A binder at this site has to cope with mixed chemistry: acidic, basic and hydrophobic side chains lie close together on a mostly helical surface, and burying a charge without a partner is costly. The target is a VapC family PIN domain ribonuclease from Microbacterium, and the binder is a nanobody, with each chain numbered sequentially. All the structures and binding changes here come from a computational model that scores predicted interfaces, and none is measured.

Target sequence: MILLDTNVLIRLDAVRLPPADVALSAIAYSELQLGVERATDPALRRRRRNELMRLSALLEADWLPFDQAAADGYARLASRVILNRPARARSKDIMLAGHAYALGAAVLTFNPKDFELVSDEVEIIVPELR

Starting nanobody: QVQLVESGGGLVQAGDSLTLSCAASGRTDSLKVMGWFRQHPGKEREFVASINLEDGSTYYADSVKGRFTISRDDVKNMVYLQMNSLKPEDTAVYYCAAMPGDFDTTSSRLYLYWGQGTQVTVSS

Mutations are always in the nanobody, and each mutant is compared with its parent, the best design so far.

Ser30→Tyr + Phe103→Trp gives a better predicted binder. In CDR1, position 30 trades a hydrogen bond to target Arg11 for packing against it. In CDR3, Trp103 keeps the phenylalanine's contacts with target Ile10, Leu32, Arg48 and Glu51, and binder Tyr111 gains a backbone hydrogen bond to target Asn111. Either mutation could be responsible, and both carry forward.

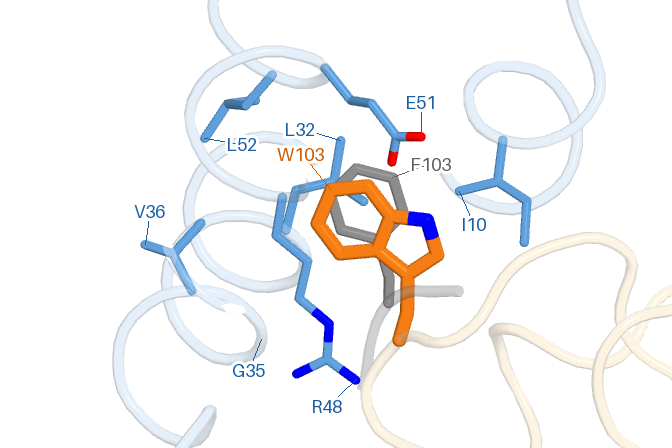
Phe103→Trp near target Ile10, Leu32, Arg48 and Glu51, with the old side chain gray, the new one orange and target residues blue. In every panel, a dashed line is a polar contact in that particular model; the discussion ignores those that don't recur across predictions.

The reversion Trp103→Phe is inferior by the score, which isolates a benefit of tryptophan. The ring has the same neighbors, but binder Arg109 loses its salt bridge to target Asp93, and the Tyr111 hydrogen bond goes too. The larger indole probably fills this patch more fully and helps seat the loop.

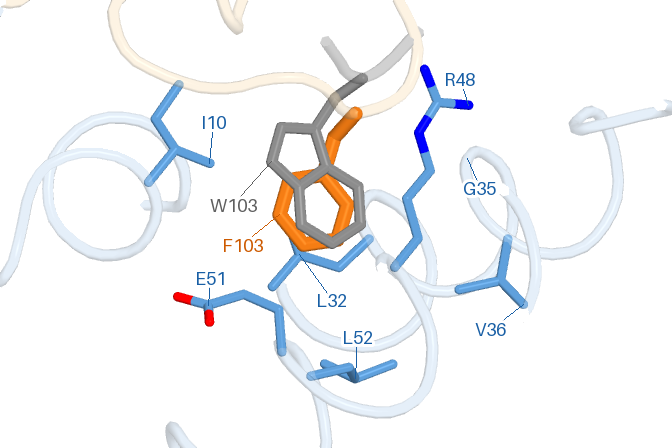
Trp103→Phe among target Ile10, Leu32, Arg48 and Glu51.

Trp103→Phe + Leu110→Phe makes a poorer predicted binder. Where CDR3 Leu110 touches only target Thr6, its replacement also reaches Ile10, Glu31 and Leu32. Binder Phe103, meanwhile, leaves target Ile10 and Glu51 for Gly35 and Val36, suggesting that the two rings compete for space.

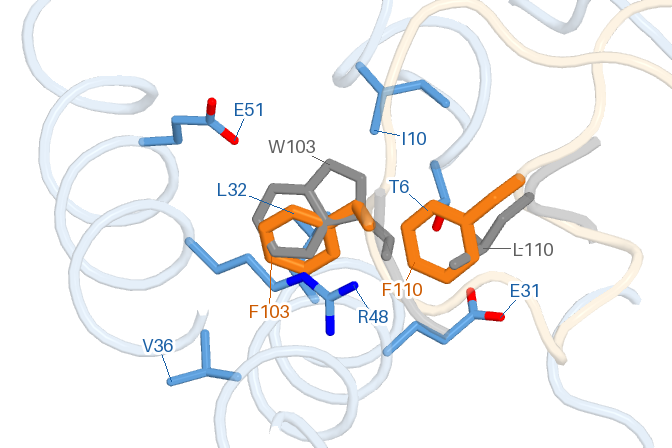
Trp103→Phe + Leu110→Phe with target Thr6, Ile10, Glu31, Leu32 and Arg48.

With Trp103→Pro, the mutant is far inferior by the score. Proline keeps the backbone hydrogen bond to target Arg48 and still touches Ile10, but no longer lies against Leu32, Arg48 or Glu51. Framework Glu44 also loses its salt bridge to target Arg85. Lost surface is a likely cause, perhaps compounded by proline's rigid backbone.

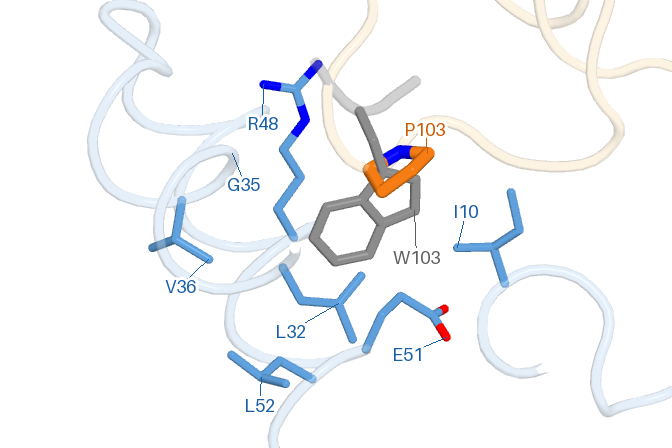
Trp103→Pro beside target Ile10, Leu32, Arg48 and Glu51.

Leu112→Tyr, in CDR3, is about level with the parent by the score. Tyrosine retains packing with target Asn7, Ile10 and Phe110 and adds a hydrogen bond to the Asn7 backbone, while binder Met99 and Pro100 lose contact with Ile10. The gains and losses may cancel, and leucine stays.

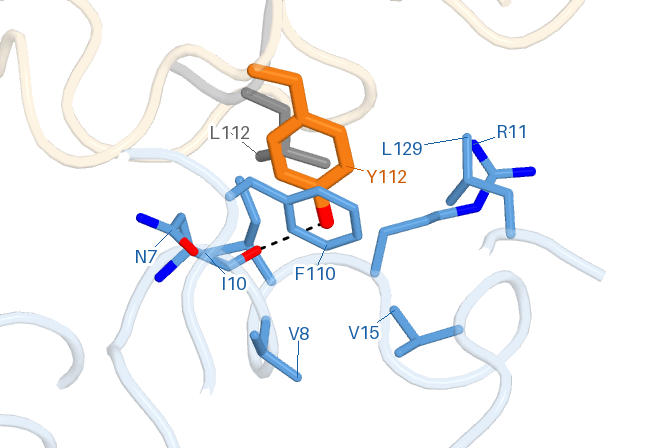
Leu112→Tyr with target Asn7, Ile10, Arg11 and Phe110.

Tyr30→Ile + Arg109→Tyr yields a much poorer predicted binder. The complex cannot be modelled reliably, so there are no new contacts to interpret. In the parent, Tyr30 rests on target Arg11, and CDR3 Arg109 forms salt bridges with target Asp5, Glu31 and Asp93. Putting a neutral ring against that acidic cluster is plausibly costly, though the two mutations are not separated here.

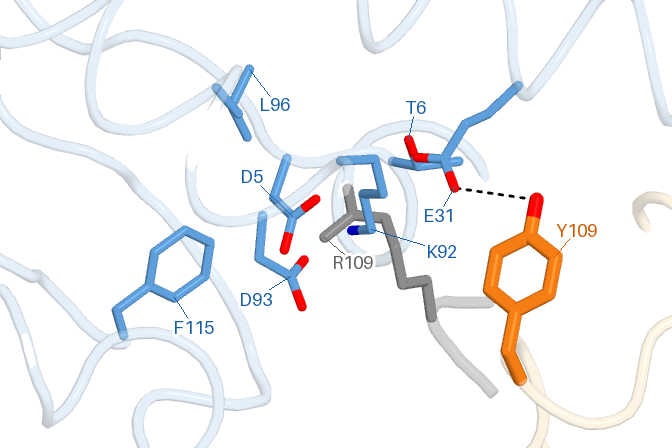
Arg109→Tyr with target Asp5, Glu31, Lys92 and Asp93.

By the score, Tyr30→Ile + Trp103→Thr is far inferior. Ile30 only grazes target Arg11, and Thr103 keeps the backbone hydrogen bond to target Arg48 but none of the indole's packing. Both mutations replace a broad ring with a short branched side chain, which probably leaves too much surface uncovered.

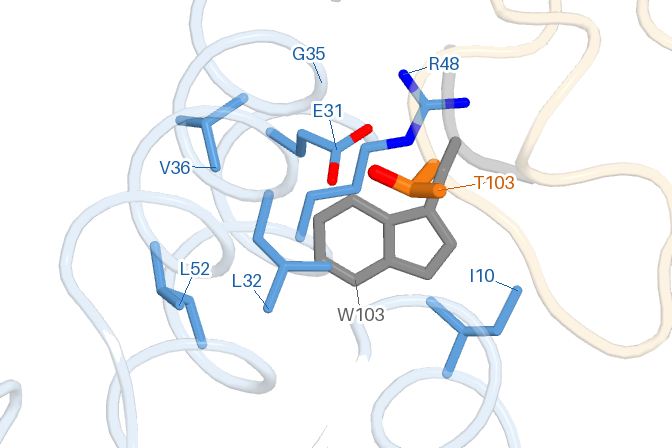
Trp103→Thr near target Ile10, Leu32 and Arg48.

Trp103→Ile on its own produces a much poorer predicted binder. No trustworthy binding geometry emerges to compare with the tryptophan's. Since isoleucine is strongly hydrophobic, the inference is that this position also needs size and a flat shape.

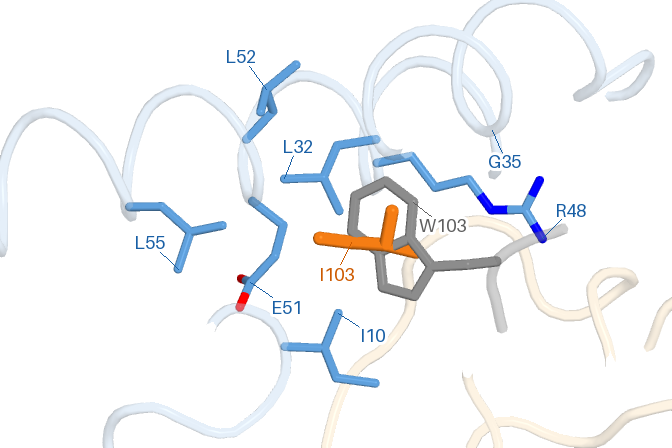
Trp103→Ile with target Ile10, Leu32, Arg48 and Glu51.

The CDR3 mutation Pro100→Asp is inferior by the score. Proline lies against target Ile10 and Arg11, whereas aspartate gives up Ile10 and forms a salt bridge with Arg11. Binder Tyr30 also loses its contact with that arginine. The ion pair may not repay the lost packing and the cost of stripping water from a carboxylate.

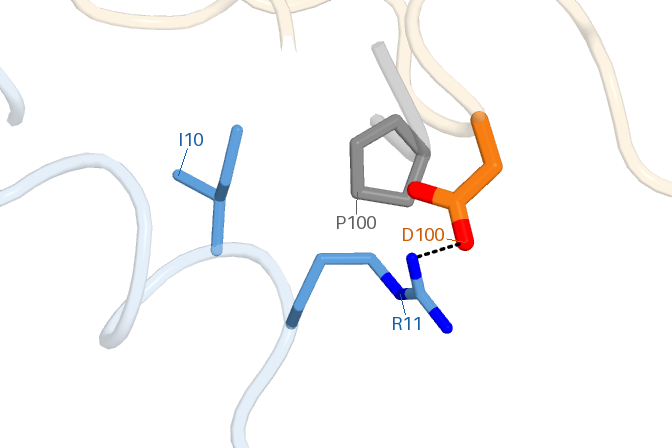
Pro100→Asp beside target Ile10 and Arg11.

Leu110→Arg leaves the nanobody a far poorer predicted binder, with no dependable placement on the target. The parent's leucine touches target Thr6, close to the nonpolar Ile10 and Leu32. A long charged side chain may be hard to bury there, even with target Glu31 nearby.

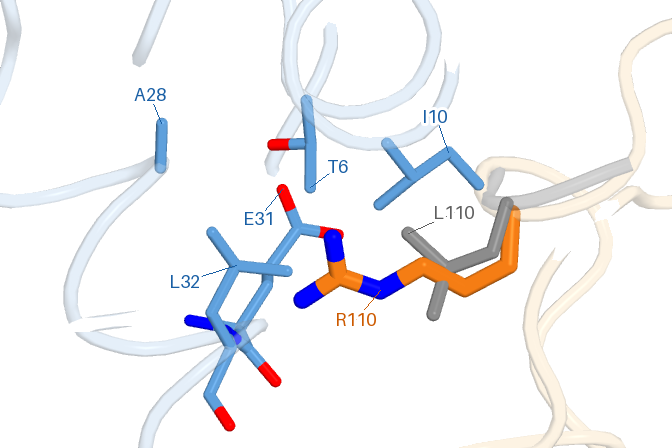
Leu110→Arg laid onto the parent's pose, with target Thr6, Ile10, Glu31 and Leu32.

Leu110→Tyr is far inferior by the score, and its modelled pose is also too uncertain to read. Phenylalanine here allowed a defined interface in the earlier double mutant, so the hydroxyl may lack room or a partner, although the backgrounds differ.

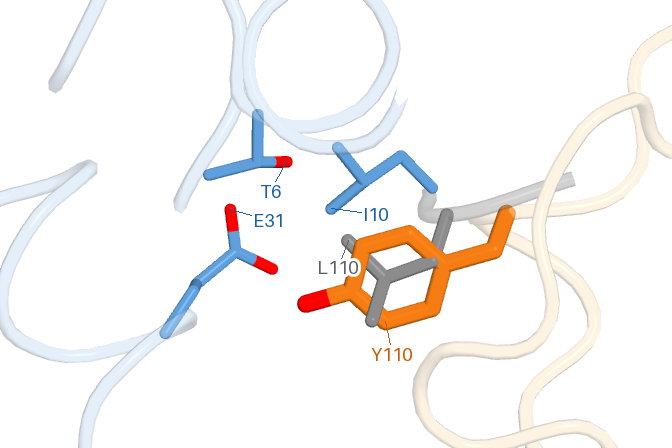
Leu110→Tyr with target Thr6, Ile10 and Glu31.

Arg109→Ser gives a poorer predicted binder. Serine hydrogen bonds to target Glu31 and makes a backbone hydrogen bond with Asn7, and binder Ser107 and Leu110 pick up contacts too. However, the salt bridges to target Asp5, Glu31 and Asp93 disappear. Neutral hydrogen bonds appear to be an incomplete substitute for a positive charge among these carboxylates.

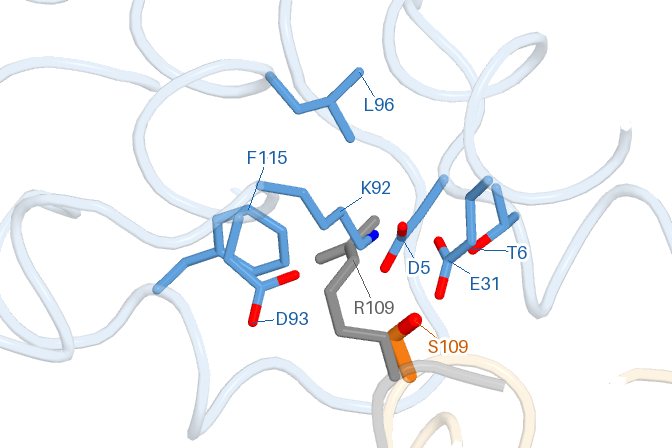
Arg109→Ser with target Asp5, Glu31, Lys92 and Asp93.

Met99→Gln, in CDR3, is superior by the score and becomes part of the parent. Methionine sits against target Ile10, which glutamine hardly reaches, and binder Trp103 loses its backbone hydrogen bond to target Arg48. These contacts do not explain the improvement.

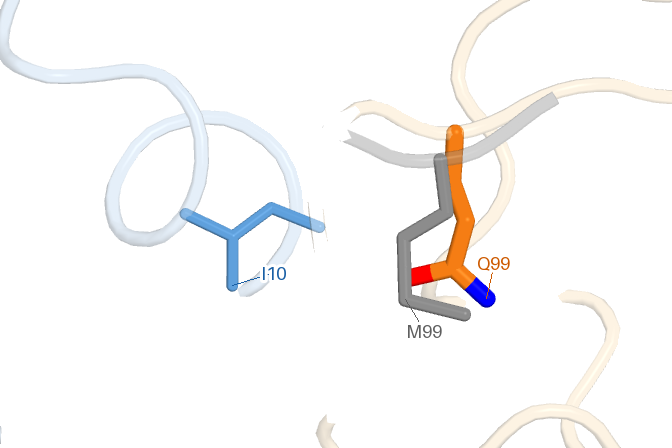
Met99→Gln next to target Ile10.

Tyr30→Asp is a poorer predicted binder than this new parent. Aspartate stays in contact with target Arg11 and adds a salt bridge to it. As at position 100, pairing a charge with this arginine does not help, perhaps because water already satisfies both charges well.

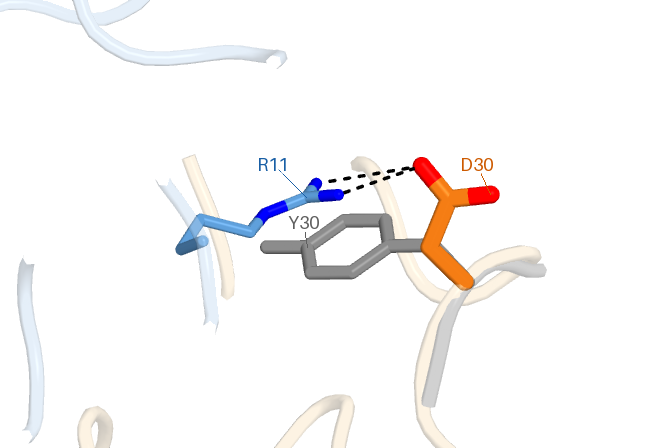
Tyr30→Asp next to target Arg11.

Tyr30→Ser + Leu110→Phe leaves predicted binding essentially unchanged, so neither mutation is kept. Ser30 scarcely meets target Arg11, while the new phenylalanine extends from target Thr6 to Ile10, Glu31 and Leu32. A loss at one position may offset a gain at the other, or both may be nearly neutral.

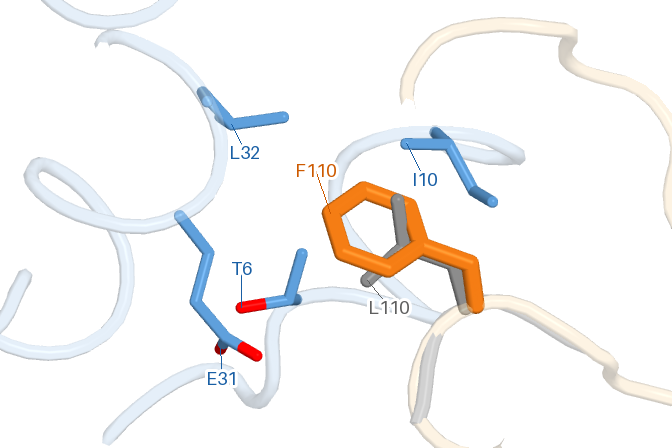
Leu110→Phe among target Thr6, Ile10, Glu31 and Leu32.

Tyr30→Ile + Trp103→Thr, now made with Gln99 present, is far inferior by the score. Ile30 does maintain contact with target Arg11 this time, but Thr103 touches only target Leu32, abandoning Arg48 and Glu51. Salt bridges from binder Arg109 to target Asp93 and from framework Arg45 to target Asp114 also break. Given the single mutants at 103, losing tryptophan is the likelier main cause.

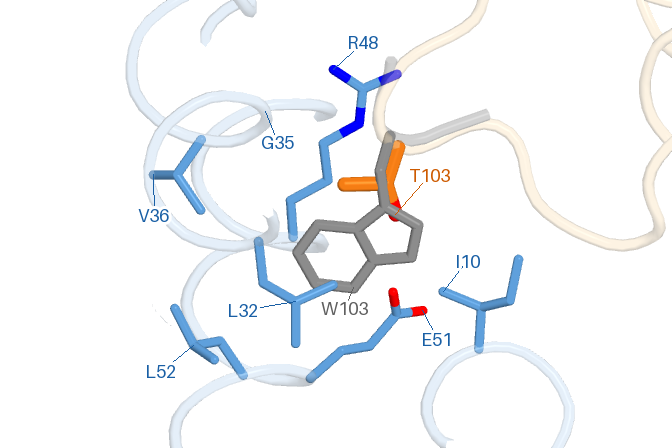
Trp103→Thr with target Leu32, Arg48 and Glu51.

The best design overall carries Ser30→Tyr + Met99→Gln + Phe103→Trp. It is a far better predicted binder than the starting nanobody, and its interface is modelled with confidence.

Final nanobody: QVQLVESGGGLVQAGDSLTLSCAASGRTDYLKVMGWFRQHPGKEREFVASINLEDGSTYYADSVKGRFTISRDDVKNMVYLQMNSLKPEDTAVYYCAAQPGDWDTTSSRLYLYWGQGTQVTVSS

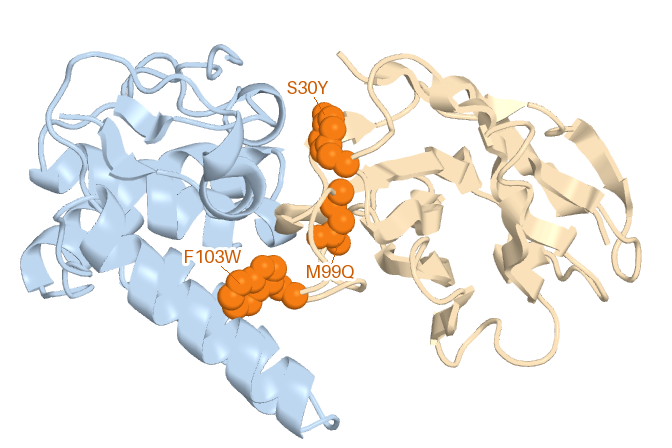
The whole final complex, with the target pale blue, the binder pale orange and the side chains that differ from the start as orange spheres.

For this target, the predictions favor an interface carried mainly by CDR3. Position 103 wants a large flat aromatic against target Leu32, Arg48 and Glu51, with tryptophan the best of those tried. Position 109 wants arginine facing target Asp5, Glu31 and Asp93. Around them, binder Asp102, Asp104 and Glu44 pair with target arginines, though no mutation tests their importance.

Elsewhere in the binder, the predictions prefer glutamine to methionine at 99 and proline to aspartate at 100, and accept leucine or tyrosine at 112. Position 110 suits leucine, and possibly phenylalanine. Tyrosine is a reasonable choice at 30, although its advantage over serine is never isolated. The changes to avoid are shrinking 103, removing the charge at 109, placing arginine or tyrosine at 110, and introducing aspartate at 30 or 100 for the sake of a salt bridge to target Arg11.